User: What surface does this 91-residue minibinder cover on the Streptomyces immunity protein Imm1?

Target: MTHDDDGRTTFLFYAPEREPHAWGLDLAALGEALRESFSEVRYKVRQDRTHQGEPYLSFWAATDEGTEYDGTATVHGRDCVMLADTTAGEAAPFLLWLRDTYLPTPDLVRFSSESAVEQGIETDWRLPADGDTARVADELRHHLSVMEGA

Starting binder: HNYTFKDVVELLKDAPPPARMLLFMLAPQMMALVDDKDEAEDKEASRRDFANLKRRFNKVLEVLVNAGKLSDDKASKLAAFADQLEKELNA

Predicted starting complex, target first:
């Protein structure tokens, strides 16, 4: 039996609590890095309607295999990238890119999910600092499995 | 009265990080739908997307209130922010 029907959720990926800006996240630079790494990318750095708030990045990216990522990135509070309406299997290649290609070292990713938030769970999970896409996908699936049992 | 995203950030400053960060994603997505409303090719789809975002936003507020992590007063103001945006979307 395949994992084609993995649960869909929003995953939240962010810098560690003690090093909230360790990603050195620059929103326009992230947009360009996505454009360099993915087959199709659209992004826009947006401002608050008042022009007094923090900017954020809206992006859409697609792979040659047809996987699509719909995401948002912010630097407010913690460097953060969020992938909306995705599965563990779909998100894992994006995370491998984030961990190994974009970020300065591979141990800087913590994560949670909308599923965890809806259950009041406040624990930051740690993304594996090594291993391939399958290892990352398994950790995301494990997270969701624990959230379902909570 | 009119709440801004700056007000959202201030109202949520003490909220637990995962919930706070999710709300900081959902609020901008609602705002973007309002900002882009005149350029939307399918306005019915935009209203449906907004309703989904608002439902998820309000669910998180409910979770925070039930856990004692957000006061009823602050939750009411955040809900009003989402309601204000919906009114603007449908104007």
């Amino acid at each position: 039996m395949t994992h084609d029907d993995d649960g869909r959720t929003t995953f939240l990926f962010y810098a560690p609590e003690r090093e909230p800006h360790a990603w050195g996240l620059d929103l326009a630079a992230l947009g360009e890095a996505l454009r360099e790494s993915f087959s199709e990318v659209r992004y826009k750095v947006r401002q608050d309607r008042t022009h007094q708030g923090e900017p954020y990045l809206s992006f859409w990216a697609a792979t040659d295999e047809g996987t699509e990522y719909d995401g948002t990135a912010t630097v407010h509070g913690r460097d953060c990238v969020m992938l909306a309406d995705t599965t563990a299997g779909e998100a894992a290649p994006f995370l491998l890119w984030l961990r190994d290609t974009y970020l300065p070292t591979p141990d800087l990713v913590r994560f949670s999910s909308e599923s965890a938030v809806e259950q009041g769970i406040e624990t930051d999970w740690r993304l594996p600092a090594d291993g391939d896409t399958a290892r990352v996908a398994d950790e995301l699936r494990h997270h969701l499995s624990v959230m379902e049992g909570a | 009265h009119n709440y801004t995203f700056k007000d959202v950030v201030e109202l949520l400053k003490d909220a637990p990080p995962p919930a706070r960060m999710l709300l900081f994603m959902l609020a901008p997505q609602m705002m973007a739908l309002v900002d882009d409303k005149d350029e939307a090719e399918d306005k019915e789809a935009s209203r449906r997307d907004f309703a989904n975002l608002k439902r998820r936003f309000n669910k998180v507020l409910e979770v925070l209130v039930n856990a004692g992590k957000l006061s009823d007063d602050k939750a009411s103001k955040l809900a009003a922010f989402a309601d204000q945006l919906e009114k603007e979307l449908n104007a």

Expert: It covers a face of strands, neighboring loops and a short helical stretch, mainly with its second helix. The structures are computer models, and all binding effects are predicted from them, not measured. Each mutant is compared with the baseline, the best binder so far.

User: Binder Leu22 rests against target Leu12, Glu114 and Val117, while binder Lys69 salt-bridges target Glu122. Does swapping leucine 22 to valine and lysine 69 to threonine hold the target more firmly?

Expert: No, far less firmly, by prediction. Valine keeps the same neighbors, but the bridge disappears, as do contacts with target Thr50 and Thr72. Shorter side chains may fit more loosely, though neither swap is isolated.

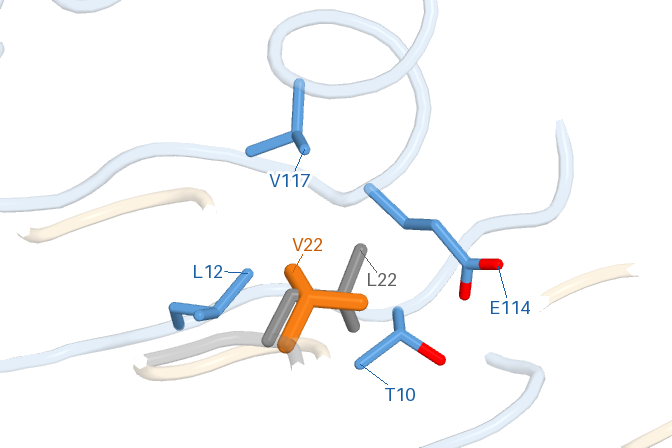
Leucine 22 to valine, with the old side chain gray, the new orange, and target Leu12, Glu114 and Val117 blue. Dashes in these pictures mark polar contacts in a single prediction; the discussion ignores those that don't recur across predictions.

User: Binder Pro18 touches target Ser112 and Glu122. Is binding lower or higher after proline 18 to alanine?

Expert: Neither; predicted binding is essentially unchanged. Binder Ala18 and Ala19 make backbone hydrogen bonds to target Glu122, perhaps offsetting the loss of binder Lys69's bridge.

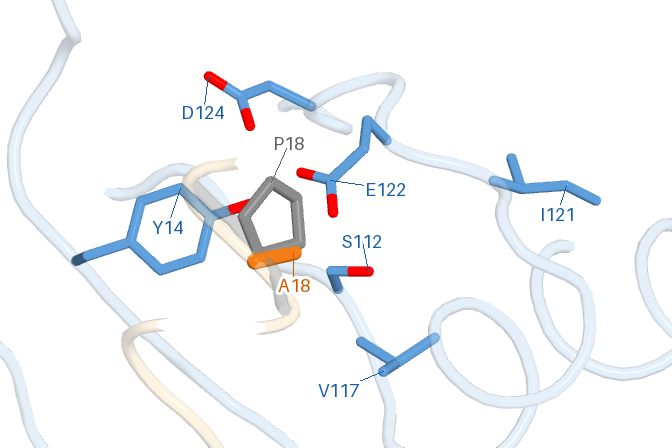
Proline 18 to alanine, near target Ser112 and Glu122.

User: Binder Ala19 grazes target Val117, and binder Met31 lies against target Tyr56. Is alanine 19 to arginine with methionine 31 to valine an upgrade or a downgrade?

Expert: A large predicted downgrade. Arginine hydrogen-bonds to target Gly120's backbone and bridges target Glu122 in place of binder Lys69, while valine loses target Tyr56. Trading bridges may not repay lost packing, but either swap could be responsible.

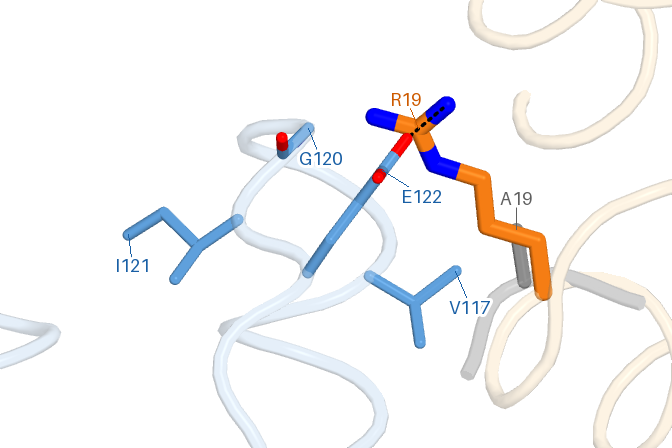
Alanine 19 to arginine, near target Val117, Gly120 and Glu122.

User: Binder Pro17, starting helix 2, only brushes target Arg78. Does proline 17 to glycine sacrifice binding strength?

Expert: No, predicted strength improves, and this becomes the baseline. Glycine makes the same marginal contact, so the contacts don't explain the gain. A freer backbone might help the helix settle.

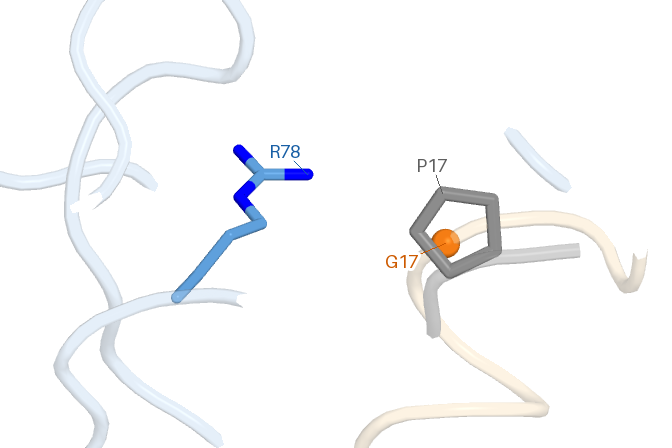
Proline 17 to glycine, near target Arg78.

User: Binder Lys6 in helix 1 touches target Gln52, and binder Lys59 in helix 3 touches target Glu118. Does lysine 6 to arginine with lysine 59 to threonine make a weaker or stronger partner?

Expert: Apparently neither, as modelled. Arginine adds a hydrogen bond to target Gln52's backbone, while threonine nearly loses target Glu118. The effects may cancel, or both be small.

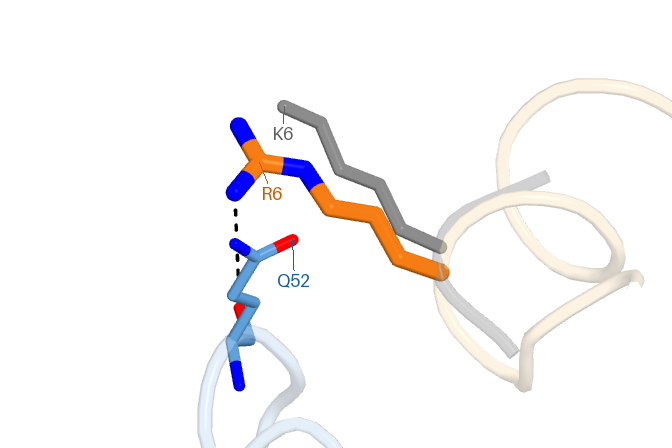
Lysine 6 to arginine, near target Gln52.

User: Binder Gln29 in helix 2 hardly reaches target Thr72 and Met82. Assess whether glutamine 29 to arginine gains or loses affinity.

Expert: It is predicted to gain affinity and is carried forward. Arginine salt-bridges target Asp70, hydrogen-bonds to target Thr72 and leans on target Met82. Its length and positive charge probably suit this acidic spot on the strands.

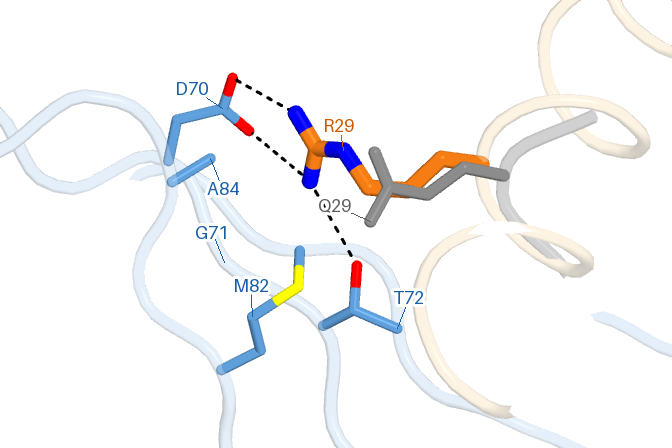
Glutamine 29 to arginine, near target Asp70, Thr72 and Met82.

User: Binder Phe24 in helix 2 sits against target His76. I'm curious whether phenylalanine 24 to tyrosine holds the target more firmly than the baseline does.

Expert: No, just as firmly in the prediction. The ring keeps its contact, and the added hydroxyl seems to contribute little.

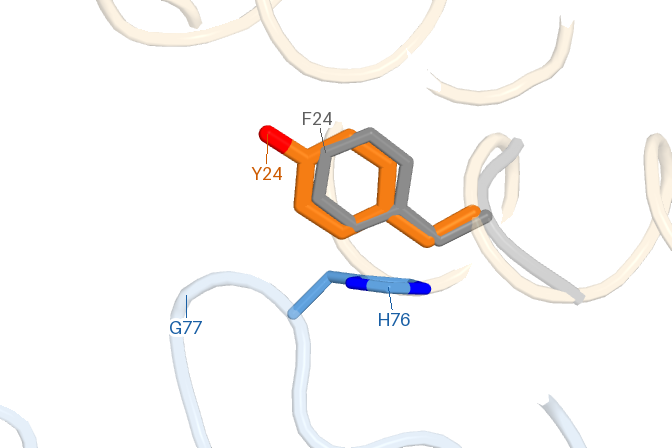
Phenylalanine 24 to tyrosine, near target His76 and Gly77.

User: Binder Pro18 still meets target Ser112 and Glu122. On this baseline, is binding lower or higher after proline 18 to alanine?

Expert: Computed binding is essentially the same. A backbone hydrogen bond to target Glu122 again appears as binder Lys69's bridge goes, plausibly an even exchange.

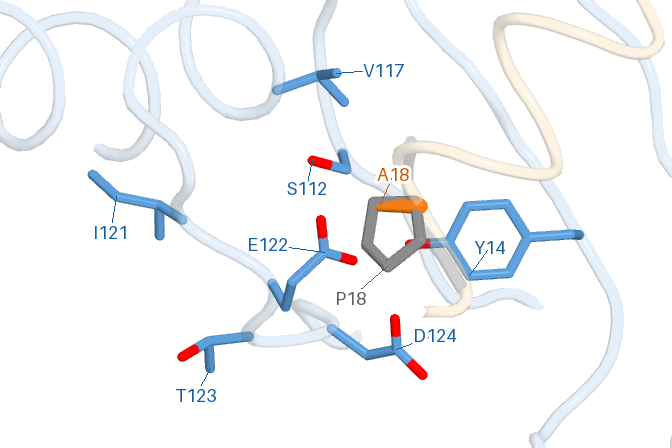
Proline 18 to alanine, beside target Tyr14, Ser112 and Glu122.

User: Binder Val9 in helix 1 touches target His76, and binder Pro28 in helix 2 touches target Tyr56. Is valine 9 to alanine with proline 28 to tyrosine an upgrade or a downgrade?

Expert: A predicted upgrade, and both swaps join the baseline. Alanine retains target His76, while tyrosine spans target Tyr56, Thr72 and Thr74, hydrogen-bonding to the last. Binder Asp36 gains a bridge to target Lys44, though some contacts go, including binder Met31's with target Tyr56. The broad ring may cover the strands better, and removing proline may steady the helix, but neither swap can be credited alone.

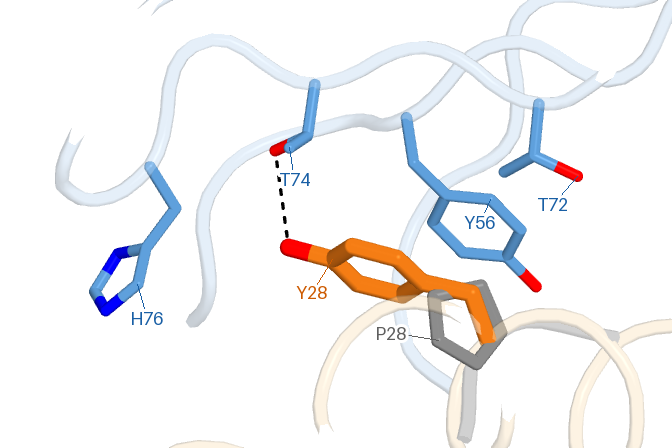
Proline 28 to tyrosine, near target Tyr56, Thr72 and Thr74.

User: Does proline 18 to glutamate, at the binder's contact with target Ser112 and Glu122, sacrifice strength?

Expert: No, predicted strength is preserved. Glutamate keeps both neighbors and adds target Tyr14. Extra packing may offset placing a like charge beside target Glu122 and losing binder Lys69's bridge.

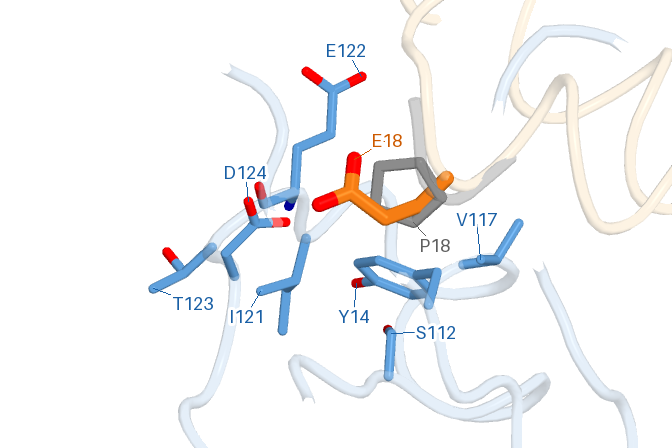
Proline 18 to glutamate, near target Tyr14, Ser112 and Glu122.

User: Binder Arg29 engages target Asp70, Thr72 and Met82. Is the arginine 29 to lysine mutant a weaker or stronger partner?

Expert: Neither, the predictions suggest. Lysine keeps the salt bridge and packing but drops the hydrogen bond to target Thr72, implying that charge and reach matter more. Arginine stays.

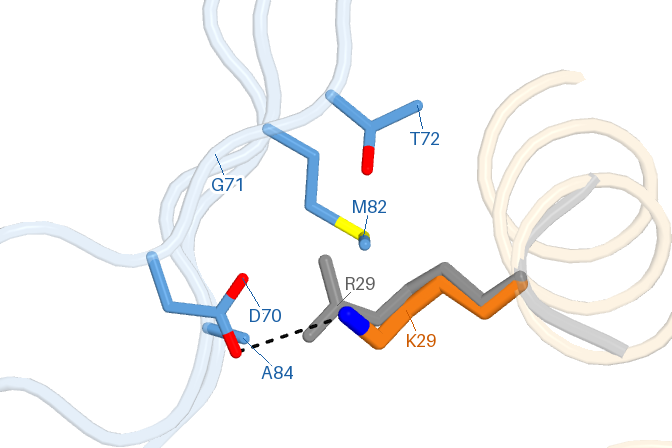
Arginine 29 to lysine, near target Asp70, Thr72 and Met82.

User: Binder Pro16, in a loop, rests on target Glu122. Assess whether proline 16 to glycine gains or loses affinity.

Expert: Likely neither; affinity is expected to hold. Glycine scarcely reaches target Glu122, and binder Leu22 loses target Leu12. Binder Met21 picks up target Tyr14 and Arg78, possibly compensating.

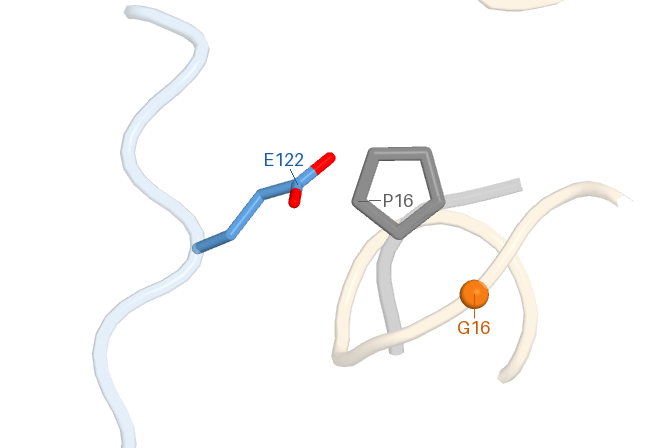
Proline 16 to glycine, near target Glu122.

User: Binder Ala9 contacts target His76. Does alanine 9 to phenylalanine leave the target bound more firmly?

Expert: No, about as firmly, as computed. The ring meets the same histidine, so extra bulk seems tolerated but unrewarded.

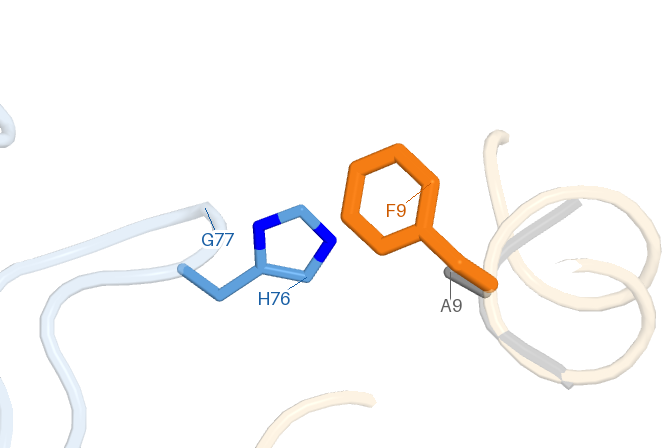
Alanine 9 to phenylalanine, near target His76 and Gly77.

User: Binder Glu88 in helix 4 originally bridges target Arg49, but has no lasting contact in this baseline. Is binding lower or higher after glutamate 88 to phenylalanine?

Expert: Neither; modelled binding stays level. Phenylalanine only skims target Arg49, suggesting a peripheral position.

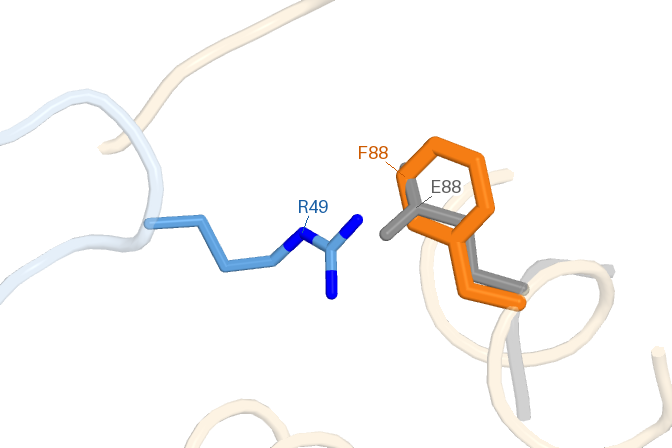
Glutamate 88 to phenylalanine, near target Arg49.

User: With binder Tyr28 in place, is proline 18 to alanine, at the contact with target Ser112 and Glu122, an upgrade or a downgrade?

Expert: A predicted sideways move. The backbones of binder Gly17, Ala18 and Ala19 all hydrogen-bond to target Glu122. Free amides at a helix's start suit a carboxylate, but losing binder Lys69's bridge may cancel the benefit.

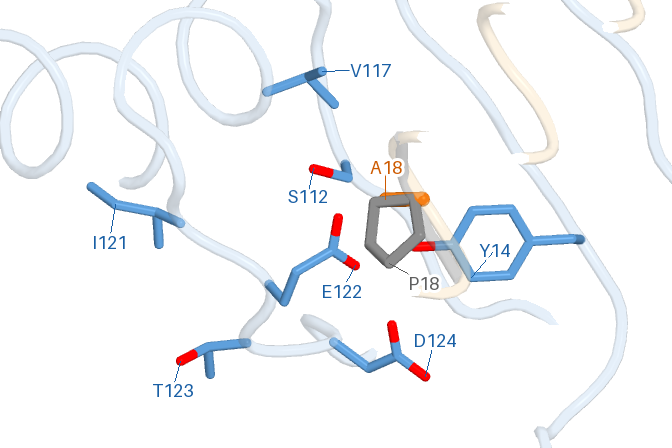
Proline 18 to alanine, with target Ser112, Val117 and Glu122.

User: Binder Leu22 touches target Leu12, Glu114 and Val117, while binder Met25 nestles among target Thr72, Ala73, Thr74, Cys80, Val81 and Met82. Does leucine 22 to lysine with methionine 25 to valine sacrifice strength?

Expert: Yes, predicted strength falls. Lysine keeps its neighbors and bridges target Glu114 and Glu118, but valine reaches only target Thr72 and Met82, and polar links to target Lys44 and Thr10 vanish. Lost packing, a charge beside nonpolar residues, or both could explain it.

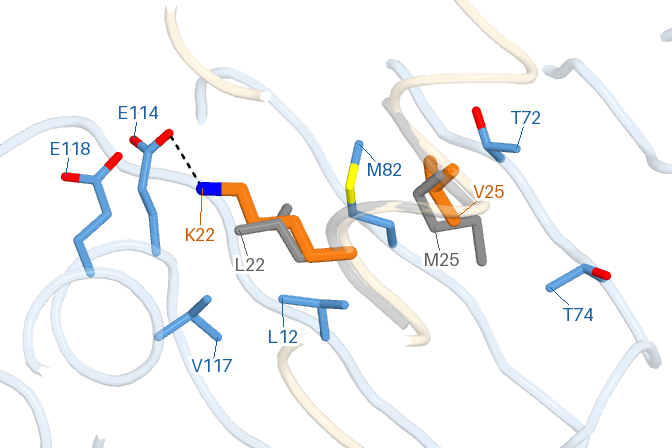
Leucine 22 to lysine and methionine 25 to valine, near target Leu12, Thr72, Met82 and Glu114.

User: Binder Pro18 lies against target Ser112 and Glu122, while binder Asn66 in helix 3 has no stable contact. Does proline 18 to alanine with asparagine 66 to aspartate make a weaker or stronger partner?

Expert: Apparently neither, by prediction. Aspartate also stays unengaged. The backbone bonds to target Glu122 return, perhaps balancing lost bridges to target Lys44 and Glu122.

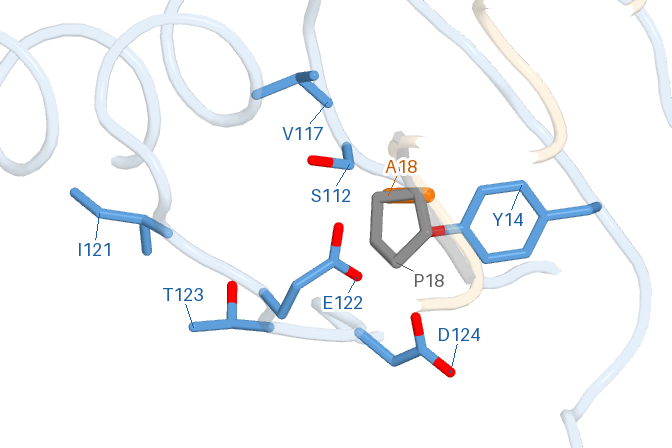
Proline 18 to alanine, among target Tyr14, Ser112 and Glu122.

User: Which design is best overall?

Expert: The one combining proline 17 to glycine, glutamine 29 to arginine, valine 9 to alanine and proline 28 to tyrosine. It is predicted to bind far better than the start, with a confidently modelled interface.

Final binder: HNYTFKDVAELLKDAPGPARMLLFMLAYRMMALVDDKDEAEDKEASRRDFANLKRRFNKVLEVLVNAGKLSDDKASKLAAFADQLEKELNA

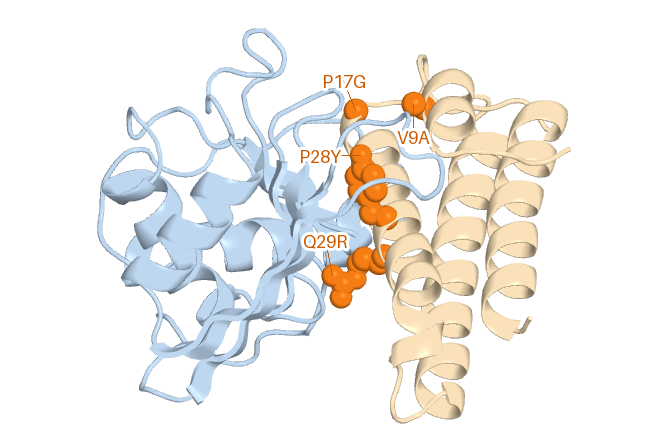
The final complex, with the target pale blue, the binder pale orange and the changed side chains as orange spheres.

User: What does this target want from a binder?

Expert: The predictions favor a helix laid across the strands, with nonpolar binder Leu22 and Met25 at its center. They favor a long, positive side chain at binder position 29 facing target Asp70, glycine at 17, and tyrosine at 28, tested only alongside alanine at 9. Around these, binder Asp36 pairs with target Lys44 and Arg46, and binder Arg56 and Lys69 with target Glu114 and Glu122, respectively.

Binder positions 9, 16, 18, 24 and 88 accept the single swaps tried without predicted gain. The predictions disfavor the mutants that shorten binder Leu22, Met25 or Met31 to valine, although each carries a second swap. Preserve that packing, and avoid assuming that extra salt bridges or hydrogen bonds will make up for it.